Designing a minibinder against a copper export regulator

The target is a copper export regulator from Burkholderiales, possibly just one domain of it. Its binding site is mostly helical, with acidic and basic side chains alongside hydrophobic patches.

Target sequence: MQISELASLSGVSVHAIRHYESLGLIAAARRPSGYREFDDSVIRELRFIAMSRQCGFSLAQIAEVLPAYRRKTLTAAQMIARLEERIAELDAEIAQRRALRKHLVSHIAWFGEREPQPASKSGFPRVRARGSDEAGLSGRSRRK

Starting sequence of the 66-residue minibinder: DKEEEKRANRAGYIMLQIVKLIEEGKIEITDDVKKAFSESYKIVVSAGDPIYAGYQASKFQKLANQ

Structure prediction before any mutation:
């Protein structure tokens, strides 16, 4: 079948189909006409790739199991195990994102504590760039 | 068998479209929709693709529980 019909039946865009072909995940069937056409079996492979991408699997992870899926030897139990691993990865990522968010909230609070008021009206310039503390040292007071 | 593959491909398309149309709010989950989905599910499982059938069934059931 042609790529546009393959896209409709699989629910995968023409662009994604071409990308997956270029990566070797799917292949066009050989035809006597000399045109590259896709065999009907590719519909099922594309549906699996799309399903796995929606679950957050990488193309490398999909490529590892795609031969077993193609042969119809990938079991429900094996797929459940992969989904459980993906859930654990997501839970770890969520925890990392929550920790980062908490760190940013603390950083905002730290700045609020260190800016007690406009430094009196003594004309403290809003400068740039200076960590307040220790800089300590040498190049600071040049002008300007 | 080529004819069995075509029947399974049509059944897989039916499941895909039912879920898509419900997600888009274009059809409701009626008894006729449930029956059409269930028949297509059985065809795809019988053709040796319980993983894809199970994926679509999980999405369908989640939508039915909204």
């Amino acid at each position: 079948m042609q790529i546009s019909e393959l896209a409709s039946l699989s629910g995968v865009s023409v662009h994604a189909i071409r990308h997956y072909e270029s990566l070797g995940l799917i292949a066009a069937a050989r035809r006597p006409s000399g045109y590259r056409e896709f065999d009907d079996s590719v519909i099922r492979e594309l549906r699996f790739i799309a399903m796995s991408r929606q679950c957050g699997f990488s193309l490398a992870q999909i490529a590892e199991v795609l031969p077993a899926y193609r042969r119809k030897t990938l079991t429900a139990a094996q797929m459940i195990a992969r989904l459980e691993e993906r859930i654990a990865e997501l839970d770890a990522e969520i925890a990392q994102r929550r920790a980062l968010r908490k760190h940013l909230v603390s950083h905002i609070a730290w700045f609020g504590e260190r800016e007690p008021q406009p430094a009196s009206k003594s004309g403290f310039p809003r400068v740039r760039a200076r960590g307040s503390d220790e800089a300590g040292l040498s190049g600071r007071s040049r002008r300007k | 068998d080529k004819e069995e593959e075509k029947r399974a491909n049509r059944a897989g398309y039916i499941m895909l479209q039912i879920v898509k149309l419900i997600e888009e709010g274009k059809i409701e989950i009626t008894d006729d929709v449930k029956k059409a989905f269930s028949e297509s599910y059985k065809i795809v499982v019988s053709a040796g693709d319980p993983i894809y059938a199970g994926y679509q069934a999980s999405k369908f059931q989640k939508l039915a529980n909204q």

Every structure and every effect on binding described here comes from computation, not experiment. Each design makes one mutation in the parent, the best binder so far, and the mutation is carried forward only if predicted binding improves.

Q: Does E5H give the binder better predicted affinity than the parent has?

A: No, poorer predicted affinity. Glu5, in the binder's first helix, rests against target Asp40 and Ser41, despite the nearby negative charges of Asp39 and Asp40. Histidine removes the charge mismatch but makes no lasting contact, suggesting that the packing outweighs the repulsion.

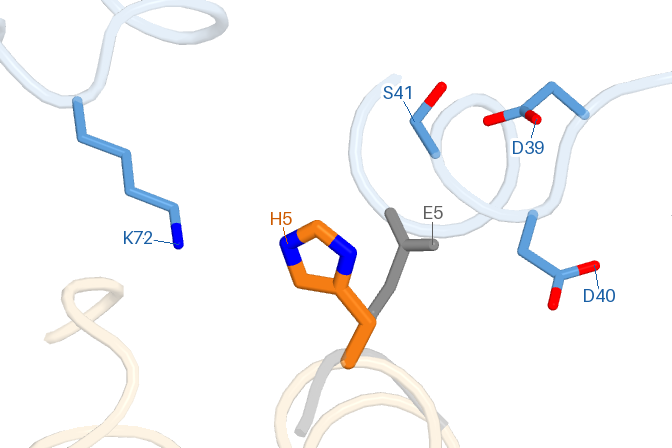
E5H with target Asp39, Asp40, Ser41 and Lys72, showing the old side chain in gray, the new one in orange and target residues in blue. In every panel, a dashed line is a polar contact in that particular model; the text counts only contacts that most of the models share.

Q: Which direction does predicted affinity move with E5G?

A: Downward. Glycine has no side chain to reach target Asp40 and Ser41. As with histidine, lost packing is the likely cost.

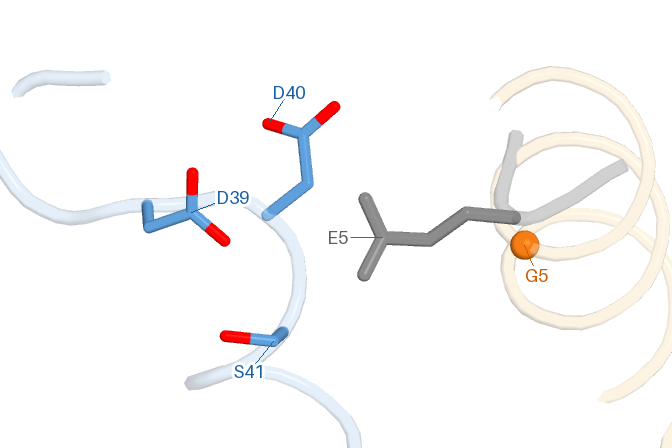
E5G with target Asp39, Asp40 and Ser41.

Q: Is the binder expected to bind better or worse after K6Y?

A: Neither, it should be similar. Binder Lys6, in the first helix, only grazes target Asp40, and tyrosine finds no stable partner. Binder Glu5 also loses touch with target Ser41, at no evident cost.

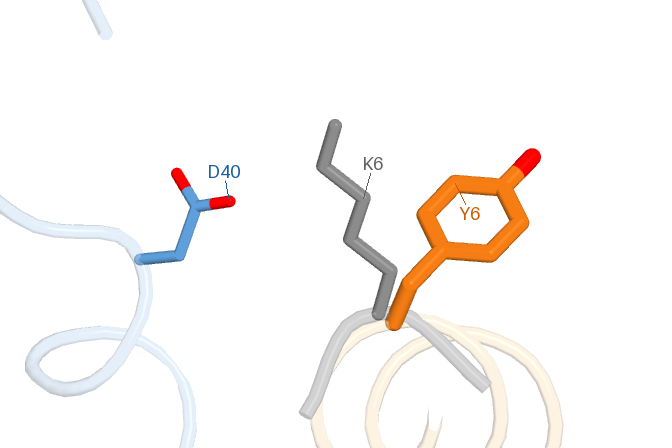
K6Y beside target Asp40.

Q: If I introduce N9R, does predicted binding go down?

A: Yes, it drops. Binder Asn9, in the first helix, hydrogen bonds to the backbone of target Asp40, lies against Ile43 and has a backbone hydrogen bond with Arg47. Arginine keeps the latter contacts but trades the bond to Asp40 for packing and a salt bridge, while binder Glu5 slips off target Ser41. The short amide probably fits more precisely.

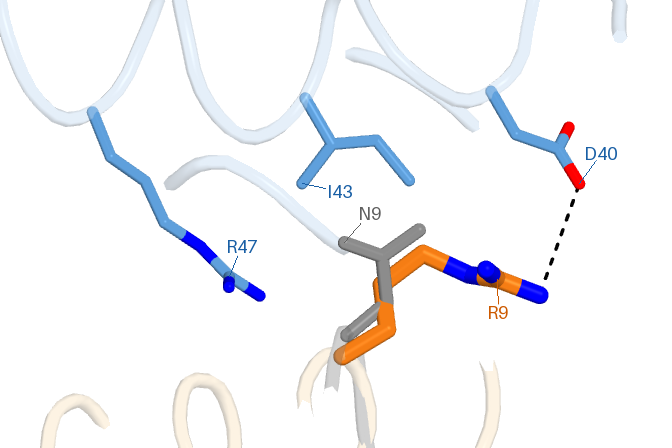
N9R with target Asp40, Ile43 and Arg47.

Q: Judge the D49F design: does modelled binding drop?

A: Yes, steeply. Asp49, in the loop before the binder's third helix, nestles against target Arg44 and Tyr69, forming a salt bridge with the former and a hydrogen bond with the latter. Phenylalanine can supply neither bond, and this design cannot be placed reliably on the target.

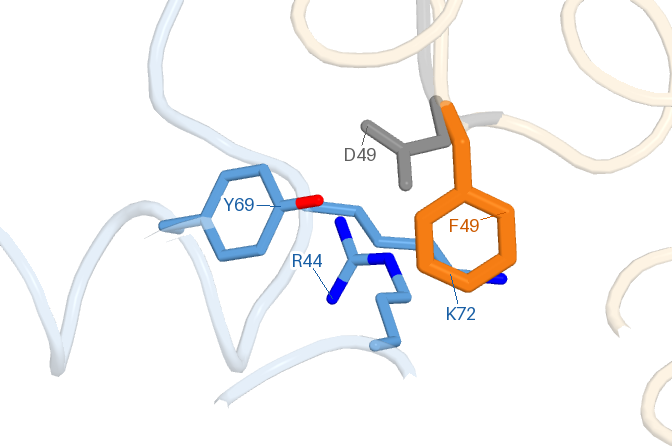
D49F laid onto the parent's pose, with target Arg44, Tyr69 and Lys72.

Q: Does A47E improve on the parent's predicted affinity?

A: No, it lowers it. Ala47, in the binder's second helix, has a backbone hydrogen bond with target Lys72. Glutamate retains that bond and gains no salt bridge, so the contacts leave the decline unexplained.

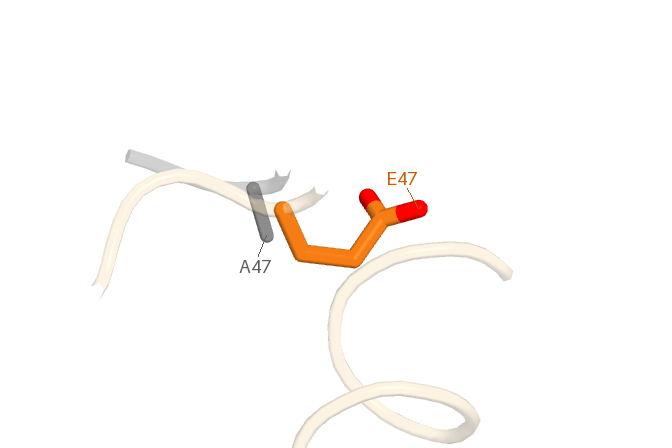
A47E, with no target residue close enough to draw.

Q: Which way does computed affinity move with L21K?

A: Upward, and this design becomes the parent. Neither leucine nor lysine at this first-helix position makes lasting contact with the target. Lysine may suit the binder's own surface or overall charge better, but the interface offers no direct explanation.

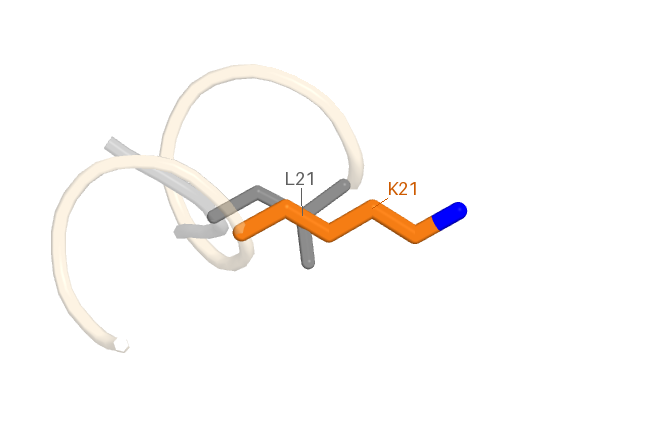
L21K, with no target residue in drawing range.

Q: Should the binder be expected to bind better or worse after L16M?

A: Better, so Met16 joins Lys21 in the parent. In the first helix, binder Leu16 only brushes target Leu9, Ser10 and Gly11, whereas methionine settles against Ser10 and Gly11. Its longer, flexible side chain probably reaches a surface that branched leucine cannot cover.

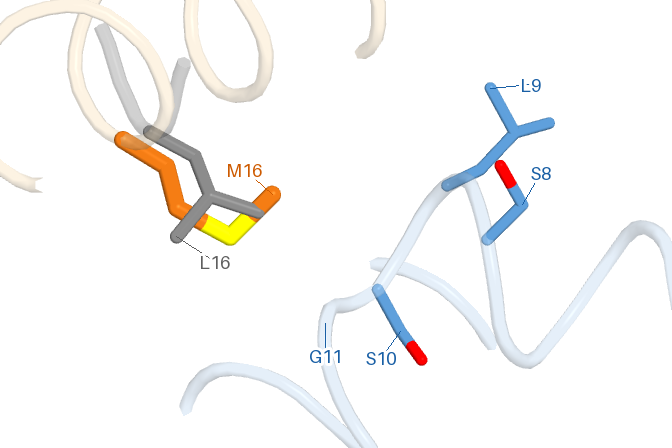
L16M with target Ser8, Leu9, Ser10 and Gly11.

Q: So if I introduce K59R, does predicted binding go down?

A: No, it holds steady. Binder Lys59, in the third helix, scarcely reaches target Gln54, and arginine forms no persistent contact. There seems to be little to lose.

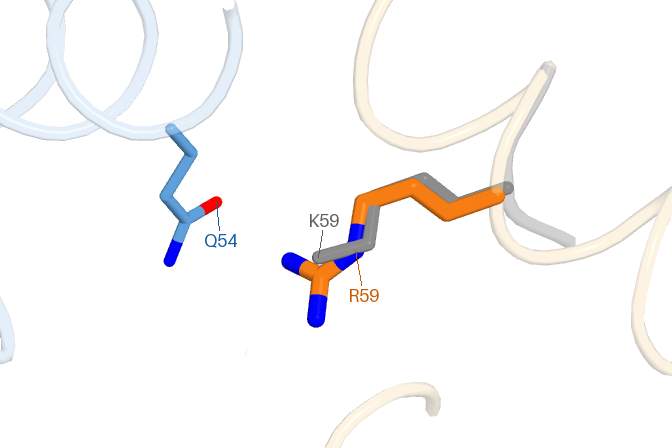
K59R beside target Gln54.

Q: Consider the G12D design: does computed binding drop?

A: Yes, by a lot. Binder Gly12, in the first helix, just meets target Arg47. Aspartate adds packing and a salt bridge there, but binder Asn9 loses its hydrogen bond to the backbone of target Asp40, and binder Glu5 no longer has its charge near that residue. The added bulk may shift the helix out of position.

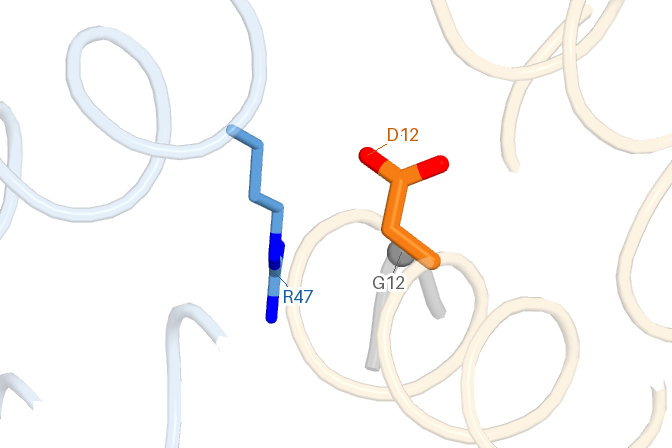
G12D beside target Arg47.

Q: Does Y52W give better predicted affinity than the parent has?

A: Yes, and the mutation is carried forward. Binder Tyr52, in the third helix, lies against target Arg47, while tryptophan spans both Arg47 and Met51. Binder Met16 also exchanges contact with target Gly11 for Arg47, and binder Tyr55 gains packing against target Gln54. The larger ring plausibly draws this region into a closer fit.

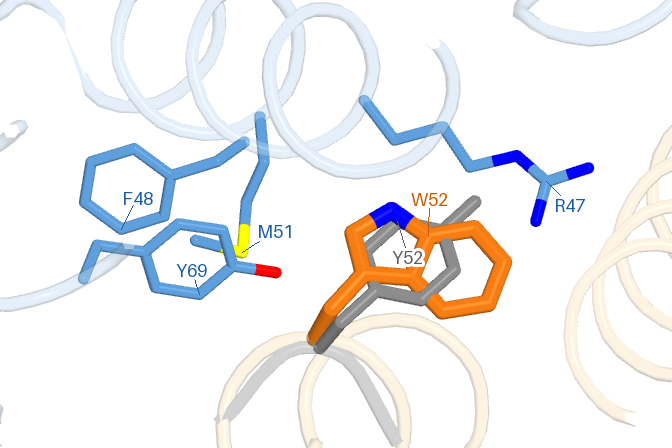
Y52W with target Arg47, Phe48, Met51 and Tyr69.

Q: Which direction does modelled affinity move with V33I?

A: Nowhere; it stays about level. Binder Val33, in the second helix, does not engage the target, and the slightly larger isoleucine does not either.

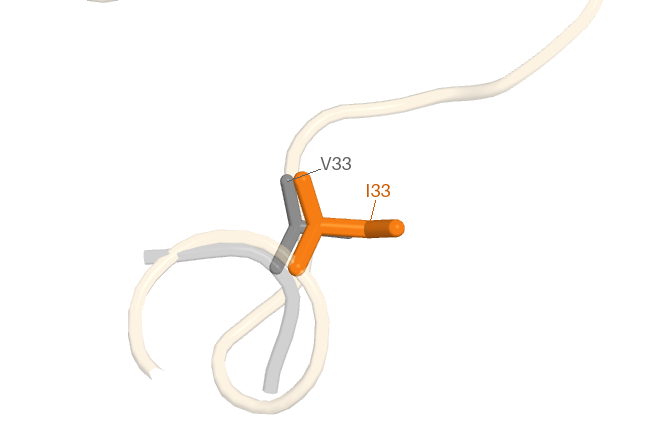
V33I, with no target residue near enough to show.

Q: Is binding predicted to be better or worse after K42D?

A: Neither, it should be similar. The mutation reverses a charge in the binder's second helix, but neither side chain has a regular partner on the target.

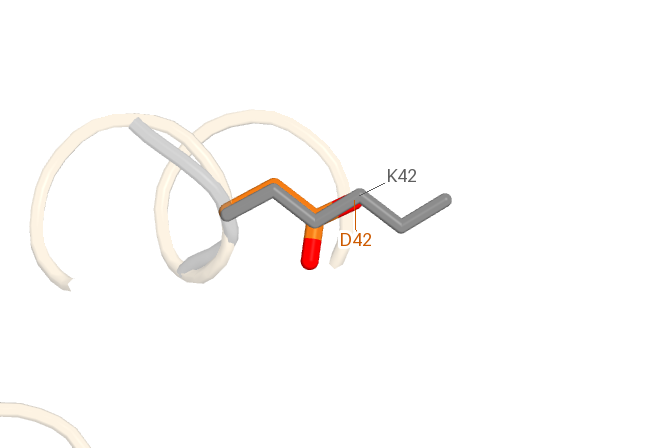
K42D, with no target residue close enough to draw.

Q: If I introduce P50N, does expected binding fall?

A: No, it holds steady. Pro50, at the start of the binder's third helix, makes no sustained target contact. Asparagine merely skims target Ala76, apparently too lightly to matter.

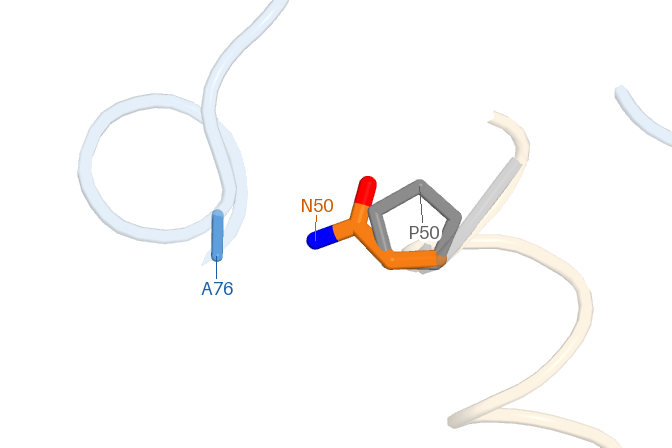
P50N beside target Ala76.

Q: Judge the D49P design: does predicted binding drop?

A: Yes, sharply. Proline cannot reproduce the bonds from binder Asp49 to target Arg44 and Tyr69, and no trustworthy bound arrangement emerges. Proline may also constrain the loop, but the similar result with phenylalanine points to the missing carboxylate as the shared cause.

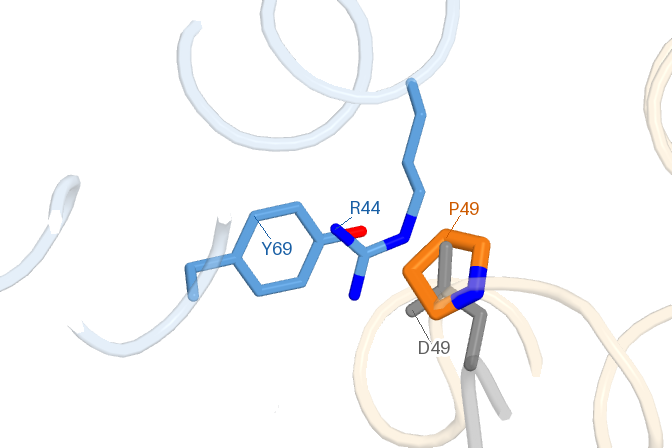
D49P laid onto the parent's pose, with target Arg44 and Tyr69.

Q: Does T30S give better computed affinity than the parent has?

A: No, about equal. Binder Thr30 sits in a loop without lasting target contact. Serine keeps the hydroxyl, sheds a methyl group and likewise stays out of the interface.

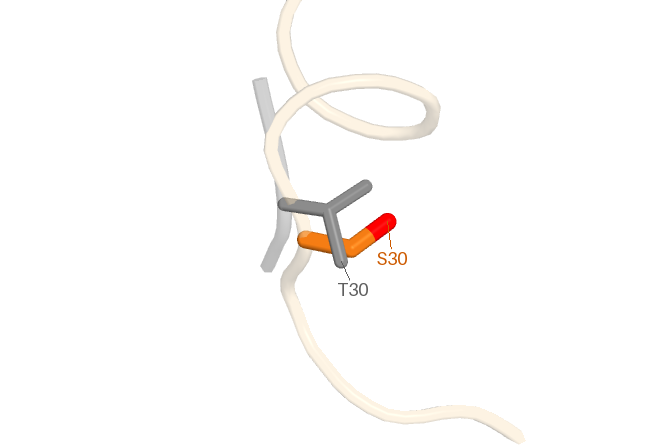
T30S, with no target residue in drawing range.

Q: Which way does predicted affinity move with N9S?

A: Downward. Serine preserves the backbone hydrogen bond with target Arg47 but loses the packing against Ile43 and the bond to the Asp40 backbone. Binder Glu5 also comes away from target Asp40. Both arginine and serine forfeit asparagine's bond to that backbone, which suggests that its length and geometry matter.

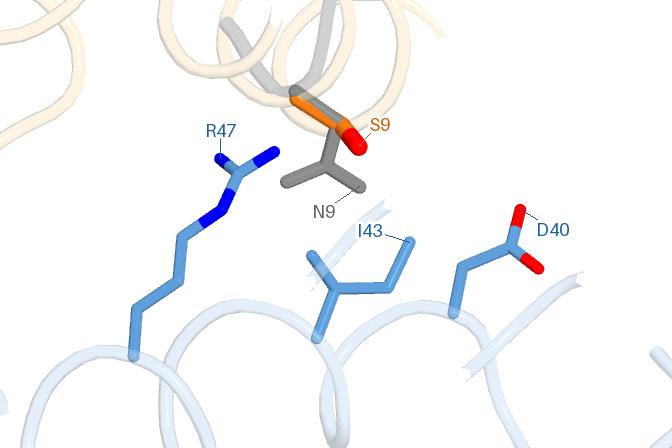
N9S with target Asp40, Ile43 and Arg47.

Q: Is the binder expected to bind better or worse after K2H?

A: Neither, it should be similar. Lys2, at the start of the binder's first helix, forms a salt bridge with target Asp39, and histidine replaces it with no stable contact. An ion pair so near the chain's end may be too exposed or mobile to contribute much.

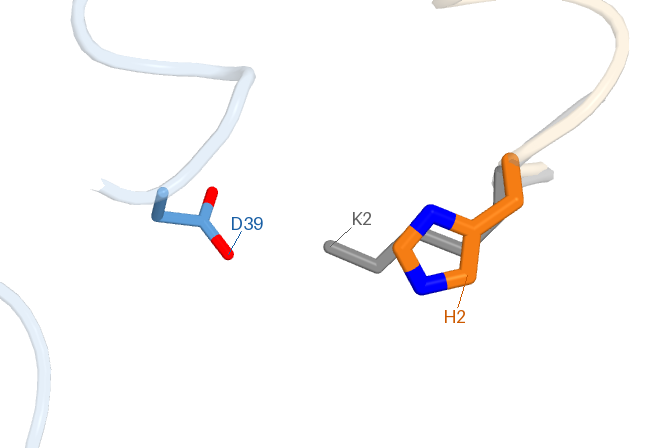
K2H beside target Asp39.

Q: So if I introduce Y13D, does modelled binding go down?

A: Yes, it drops. Binder Tyr13, in the first helix, leans on target Leu9. Aspartate gives that up for a glancing touch on target Arg47, and binder Met16 loses its packing against target Ser10. A small charged group is probably a poor substitute for a ring on this hydrophobic patch.

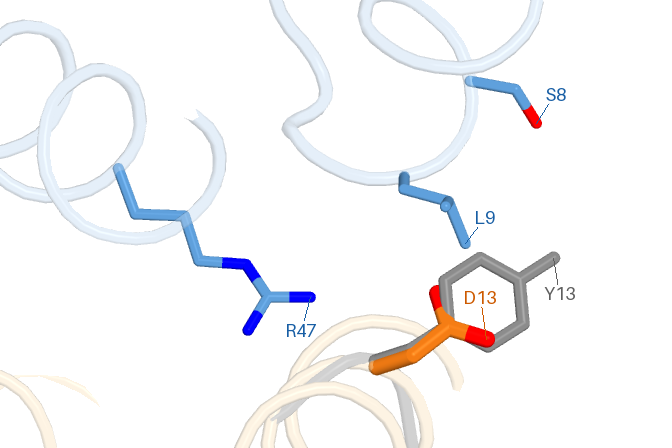
Y13D with target Ser8, Leu9 and Arg47.

The best design overall carries L21K, L16M and Y52W. It is predicted to bind far better than the starting design, and its interface is modelled with confidence.

Final sequence: DKEEEKRANRAGYIMMQIVKKIEEGKIEITDDVKKAFSESYKIVVSAGDPIWAGYQASKFQKLANQ

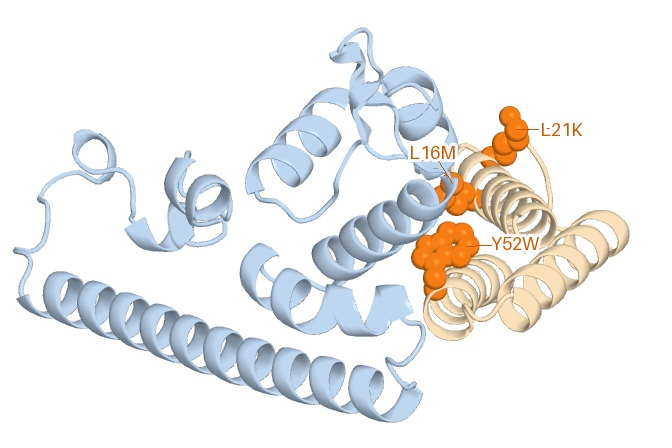
The final complex, with the target in pale blue, the binder in pale orange and the side chains changed by L16M, L21K and Y52W as orange spheres.

The predictions favor a binder anchored by Asp49, whose carboxylate meets target Arg44 and Tyr69. Beside it, they favor hydrophobic and aromatic side chains, with binder Trp52 covering target Arg47 and Met51. Binder Ile51 rests on target Met51, Leu74 and Met79, and binder Tyr55 on target Met51 and Gln54, although neither position is tested by mutation.

Along the binder's first helix, the predictions favor Glu5 for packing, Asn9 for its hydrogen bond to the target backbone, tiny Gly12 opposite target Arg47, aromatic Tyr13 on target Leu9, and flexible Met16 against target Ser10 and Arg47. They also prefer lysine to leucine at binder position 21 and alanine to glutamate at 47, for reasons the contacts do not reveal. Above all, they argue against replacing binder Asp49 or crowding position 12, and against adding a salt bridge at the expense of a well-placed hydrogen bond.